# Designing an antibody against the J domain of curved DNA-binding protein

A tryptophan sits among the aromatic and charged side chains of a largely helical site on our target, the J domain of Escherichia coli curved DNA-binding protein. The binder is an antibody Fv.

Target sequence: DYYAIMGVKPTDDLKTIKTAYRRLARKYHPDVSKEPDAEARFKEVAEAWEVLSDEQRRAEYDQMW

Starting design: VH: QVQLVQSGAEVKKPGSSVKVSCKASGGSLFDYALHWVRQAPGQGLEWMGGILPLLELDDYNQRFKGRVTITADESTSTAYMELSSLRSEDTAVYYCARPLSPETSSSGFGYWGQGTLVTVSS VL: DIVMTQTPLSLSVTPGQPASISCRSSQSYVDSNGKSLLHWYLQKPGQSPQLLIYFASNRASGVPDRFSGSGSGTDFTLKISRVEAEDVGVYYCMQEHKFTATFGQGTKLEIK

In silico complex, binder last:
Amino acid sequence: DYYAIMGVKPTDDLKTIKTAYRRLARKYHPDVSKEPDAEARFKEVAEAWEVLSDEQRRAEYDQMW
Amino acid sequence: QVQLVQSGAEVKKPGSSVKVSCKASGGSLFDYALHWVRQAPGQGLEWMGGILPLLELDDYNQRFKGRVTITADESTSTAYMELSSLRSEDTAVYYCARPLSPETSSSGFGYWGQGTLVTVSS
Amino acid sequence: DIVMTQTPLSLSVTPGQPASISCRSSQSYVDSNGKSLLHWYLQKPGQSPQLLIYFASNRASGVPDRFSGSGSGTDFTLKISRVEAEDVGVYYCMQEHKFTATFGQGTKLEIK
Repeated sequence: DYYAIMGVKPTDDLKTIKTAYRRLARKYHPDVSKEPDAEARFKEVAEAWEVLSDEQRRAEYDQMW
Repeated sequence: QVQLVQSGAEVKKPGSSVKVSCKASGGSLFDYALHWVRQAPGQGLEWMGGILPLLELDDYNQRFKGRVTITADESTSTAYMELSSLRSEDTAVYYCARPLSPETSSSGFGYWGQGTLVTVSS
Repeated sequence: DIVMTQTPLSLSVTPGQPASISCRSSQSYVDSNGKSLLHWYLQKPGQSPQLLIYFASNRASGVPDRFSGSGSGTDFTLKISRVEAEDVGVYYCMQEHKFTATFGQGTKLEIK
């Protein structure tokens, strides 16, 4: 569930999702993170962002529910 | 296809500035680090700096003493490198480069632009 | 500030023979999983650089298996088990640290 991965609601707008992505990146992005599993964790977050940040891909994702 | 497409060659006079663009196709620049690397004729590669809009980070090689400014325009997926107070020794090919994915940002530069020749002469 | 030293700076190799290039960094940097932040690039004549090896030993996609990287800490080696004509160019190691990068001086590979 991409919304759960991002820590946002399915009704949240792109601005809210982008803010969540930035917050998660400050923790897990490989360029700044000290977490041992940062790459794997950030891969999940980045994949969720790739779908949820595009209007068409997000709409297609929501249809699968 | 080509993912990073740079602006064309430029001829500049000493003391002026140059701004080279790098357009990312098929994606956003928001969550990718984008770096600039130059190569003077017959010389090696020299990292100039980079930008990562997602984390609001930029950093620069101190050898340029604040002459370099790197920016990004997310709406056009285009990054820019501006080098001011040009000298003849700034004649070089300028490359943009980025990692393959956001999560492999520290695994080196997987994509490179084609390079932009900047010639500084009287 | 990081100093990267490559040896040799120039290498002339008979086709089919092995080649070895050394890279030494003044400091050791690793990612959060302990992987060395040391990468190798090839710049063929007239082309942009291309990534060959990342994290010291991983081949990038499309790179032939005759290329291998090894090393840890501050000492790293790129090996070509059997040099081919298409391998000519300049090889660079690069050390990353956080958001910065430092290239070695380059090693020019030629066929004799």

Every structure and outcome here is a model's prediction, untested by experiment. Binder residues are marked heavy or light, and all others belong to the target. Numbering runs sequentially along each chain, following no antibody scheme.

## 1. Light F99Y

Does light F99Y hurt or help binding? Neither, by prediction. In CDR-L3, the phenylalanine only grazes target D31, while tyrosine rests against it and adds a hydrogen bond. Losses elsewhere, including the salt bridge from heavy E56 to R26, may offset that gain. The starting design remains the current lead.

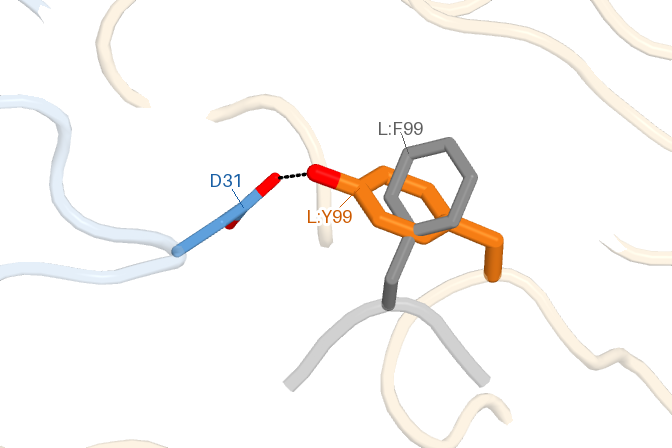
Light F99Y beside target D31, with the old side chain gray, the new one orange and the target blue. Here and below, any dashes link polar atoms that lie close in one sampled model; the discussion ignores those that don't recur across predictions.

## 2. Light S32M/K35R/K98N

Does light S32M/K35R/K98N weaken or strengthen binding? Neither; predicted binding is steady. In CDR-L1, methionine lies against target S33 and K34, which serine only brushes, and arginine preserves the salt bridge to E39. In CDR-L3, asparagine gives up a faint contact with target D31. The extra packing brings no net benefit, and the edits are set aside.

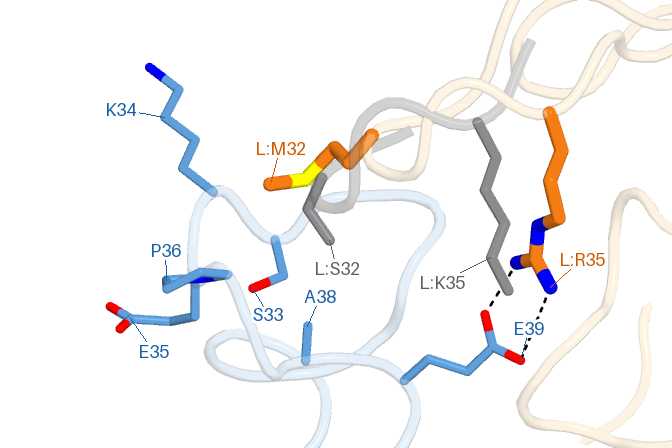
Light S32M/K35R with target S33, K34, E35 and E39.

## 3. Heavy P102D

Does heavy P102D enhance binding? No, it is predicted to reduce it. The CDR-H3 proline sits against F42 and A46, whereas aspartate hydrogen-bonds to Y21. Neighboring heavy E103 also ends up near the like-charged E47. An added negative charge probably suits this partly nonpolar, partly acidic surface poorly.

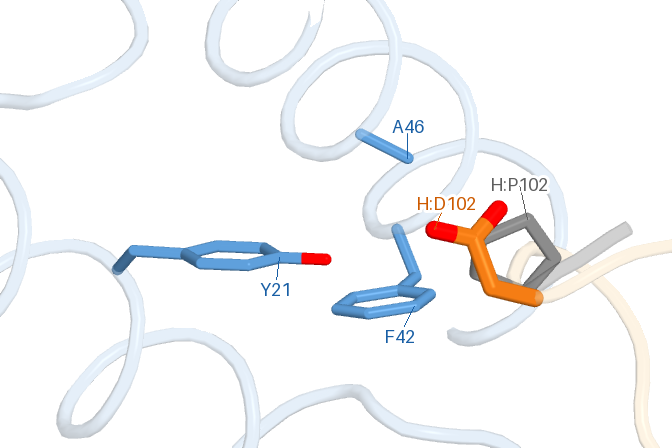
Heavy P102D with target Y21, F42 and A46.

## 4. Heavy L52Y/E103I and light E96L

Does heavy L52Y/E103I with light E96L hurt or help? Neither, in the model. The CDR-H2 tyrosine keeps leucine's contact with H29 and adds a hydrogen bond. The CDR-H3 isoleucine covers E39, F42 and K43 as glutamate does, and its backbone bonds to H29. Light position 96 has no lasting contact either way. Meanwhile, heavy D31 leaves Y21 for W49. Individual gains and losses could be cancelling here.

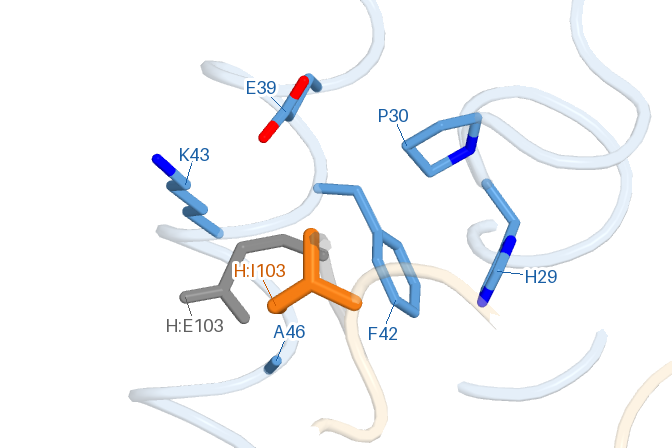
Heavy E103I with target H29, E39, F42 and K43.

## 5. Heavy F30L

Does heavy F30L weaken or strengthen binding? Neither; computed binding holds level. The CDR-H1 phenylalanine spans K18, Y21, R22 and W49, while the smaller leucine reaches only K18 and W49. Heavy E56 also loses hold of R22, but new contacts with H29, P30 and E35 may compensate. An aromatic ring seems optional here.

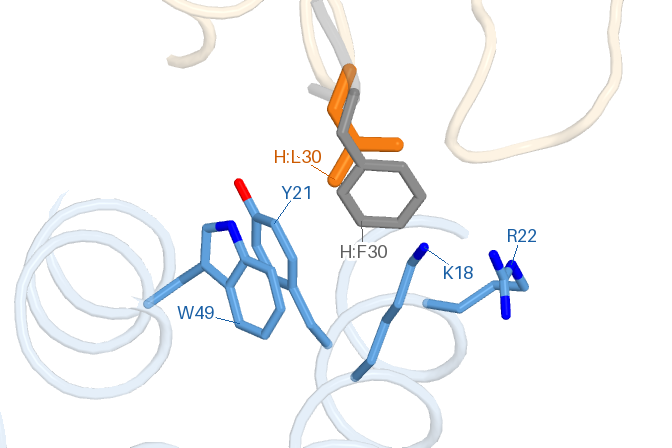
Heavy F30L with target K18, Y21, R22 and W49.

## 6. Heavy D31S

Does heavy D31S enhance binding? Yes, predicted binding improves slightly. In CDR-H1, serine keeps aspartate's hydrogen bond to Y21, though it no longer presses against that residue. No new contact explains the gain; perhaps a neutral hydroxyl supplies the bond without the cost of stripping water from a charge. This candidate becomes the current lead.

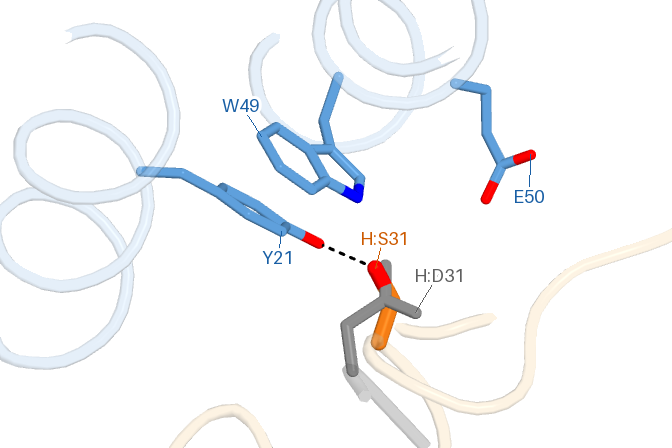
Heavy D31S with target Y21, W49 and E50.

## 7. Heavy L54W

Does heavy L54W hurt or help? It hurts predicted binding severely. The CDR-H2 leucine nestles among Y21, R22, A25 and F42, with its backbone hydrogen-bonded to R22. The tryptophan candidate cannot be placed reliably on the target, so its contacts are unknown. The large indole may simply be too bulky for this space.

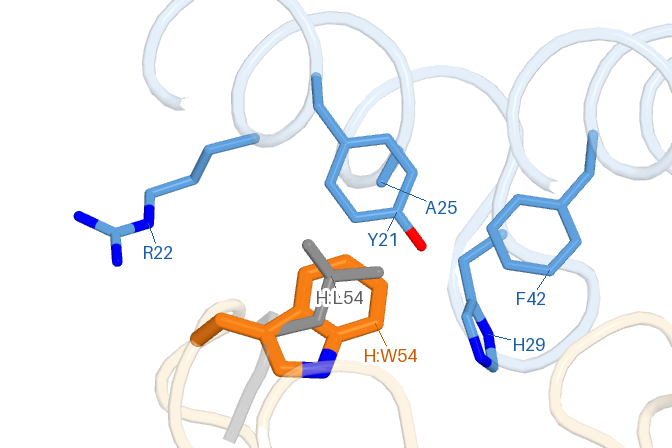
Heavy L54W with target Y21, R22, A25, H29 and F42.

## 8. Light N33S

Does light N33S weaken or strengthen binding? Neither; it is expected to stay about the same. The CDR-L1 asparagine only skims E39, so little is at stake when serine makes no stable contact. Elsewhere, heavy E103 gains contact with F42, and heavy E56 loses its salt bridge to R26.

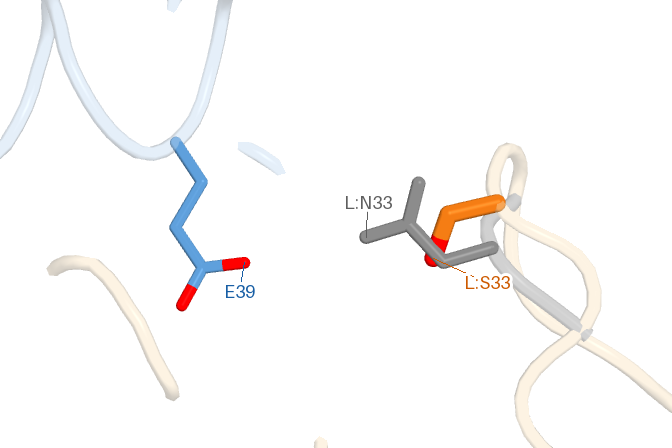
Light N33S with target E39.

## 9. Heavy G26E/F30E/E56Q

Does heavy G26E/F30E/E56Q enhance binding? No, modelled binding falls. Heavy F30E trades broad packing against K18, Y21, R22 and W49 for salt bridges to K18 and R22. Heavy E56Q surrenders salt bridges to R22 and R26, leaving a glancing contact with R26. Heavy position 26 makes no regular contact before or after, and heavy E103 comes near the like-charged E39.

The new ion pairs apparently cannot repay these costs, although no single edit can be blamed.

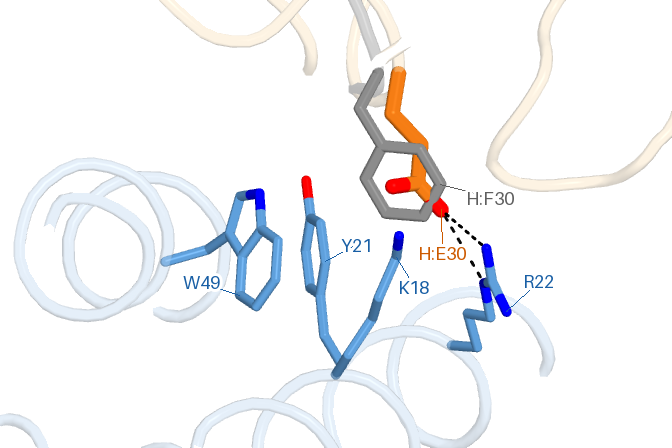
Heavy F30E with target K18, Y21, R22 and W49.

## 10. Heavy P102Y

Does heavy P102Y hurt or help? Neither, the model predicts. In the current lead, proline leans on A46, while tyrosine finds no settled partner. Next door, heavy E103 gains a backbone hydrogen bond to H29 and contact with F42, but approaches the negative E39. The proline's own contact appears dispensable.

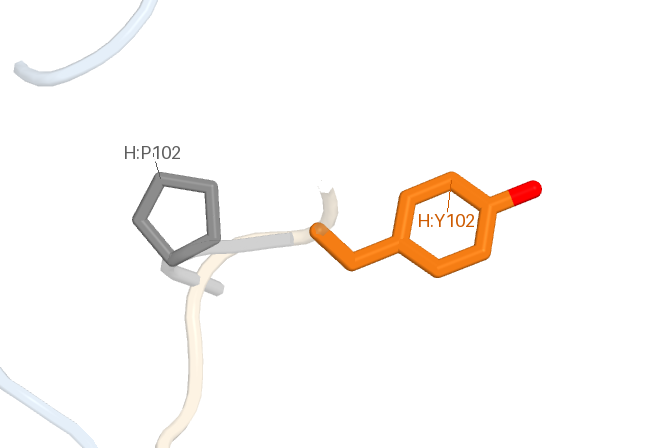
Heavy P102Y, with the old binder laid onto the new pose.

## 11. Heavy P102A

Does heavy P102A weaken or strengthen binding? Neither; the prediction hardly moves. Alanine loses proline's contact with A46 and just brushes H29 and F42, while heavy E103 takes over at A46. Since both a small and a large uncharged replacement are tolerated, the earlier aspartate penalty more likely reflects charge than the loss of proline.

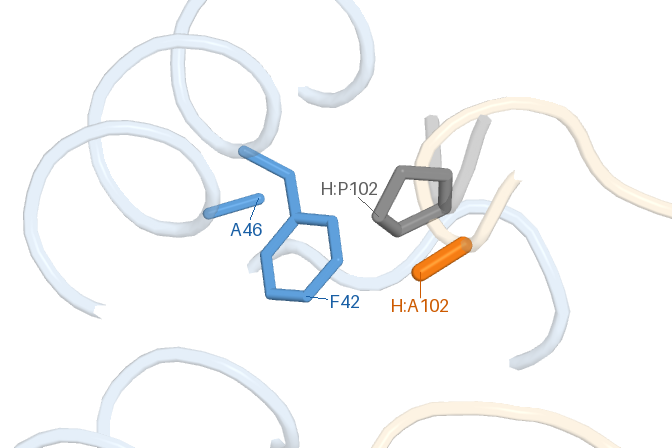
Heavy P102A with target F42 and A46.

## 12. Heavy E103L

Does heavy E103L enhance binding? Yes, slightly, as computed. Glutamate lies against E39 and K43, whereas leucine lies against F42 and K43. A nonpolar side chain plausibly suits the phenyl ring and the lysine's hydrocarbon stem, and it removes an acid from beside E39. Isoleucine brings no gain in candidate 4, but its shape and accompanying edits differ. Heavy E103L joins heavy D31S in the current lead.

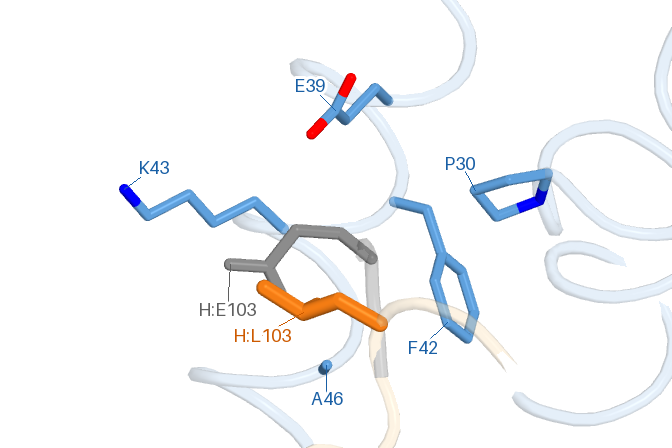
Heavy E103L with target P30, E39, F42, K43 and A46.

## 13. Heavy P53S

Does heavy P53S hurt or help? Neither, by prediction. This CDR-H2 position hydrogen-bonds to R22 through its backbone, which proline and serine both manage. That may be why the side chain matters little, and the current lead keeps its proline.

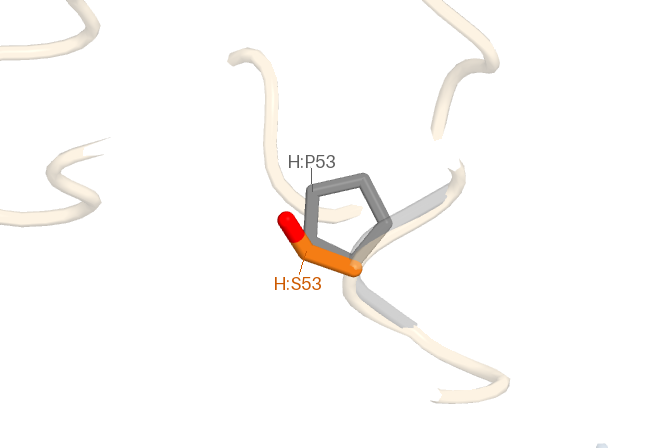
A close-up of heavy P53S.

## 14. Heavy P53S/E56D/P99V

Does heavy P53S/E56D/P99V weaken or strengthen binding? It strengthens predicted binding. Heavy S53 retains the backbone bond to R22. Heavy D56 keeps the salt bridges to R22 and R26, without glutamate's packing against R22. Heavy position 99, in CDR-H3, has no persistent target contact as proline or valine.

These contacts do not explain the gain. A shorter acid might cost less to hold still, or replacing prolines might let the loops settle differently. Heavy P53S is neutral alone and the other edits are never isolated, so the credit goes to the combination, which is carried forward.

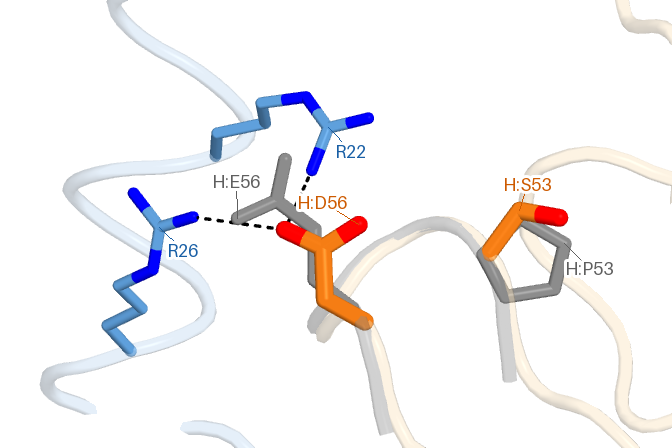
Heavy P53S/E56D with target R22 and R26.

## What this target wants

The best design carries heavy D31S/P53S/E56D/P99V/E103L with an unchanged light chain. It is predicted to bind far better than the start, and its interface is modelled with confidence.

Final design: VH: QVQLVQSGAEVKKPGSSVKVSCKASGGSLFSYALHWVRQAPGQGLEWMGGILSLLDLDDYNQRFKGRVTITADESTSTAYMELSSLRSEDTAVYYCARVLSPLTSSSGFGYWGQGTLVTVSS VL: DIVMTQTPLSLSVTPGQPASISCRSSQSYVDSNGKSLLHWYLQKPGQSPQLLIYFASNRASGVPDRFSGSGSGTDFTLKISRVEAEDVGVYYCMQEHKFTATFGQGTKLEIK

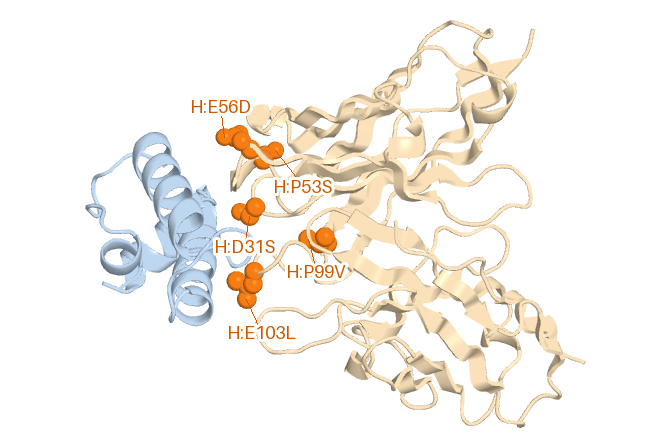
The whole final complex, with the target pale blue, the binder pale orange and side chains that differ from the start as orange spheres.

The predictions favor a hydrophobic center supplied by the heavy chain. Heavy F30 covers K18, Y21, R22 and W49, though leucine is tolerated there. Heavy L54 fits against Y21, R22 and A25, heavy L55 continues across A25, R26, H29 and V32, and heavy L103 meets F42 and K43.

Around that center, the favored design sets acids opposite the target's bases: heavy D56 at R22 and R26, and framework heavy E74 at K18. Small neutral polar residues provide hydrogen bonds, from heavy S31 to Y21, heavy S105 to target D31, and light N33 to E39. The backbone of heavy S53 and heavy L54 also holds R22.

The predictions argue against tryptophan's bulk at heavy position 54, an acid at heavy position 102, and giving up the hydrophobe at heavy position 30 together with the acid at heavy position 56. They also show that an added contact is not enough by itself to make a better design.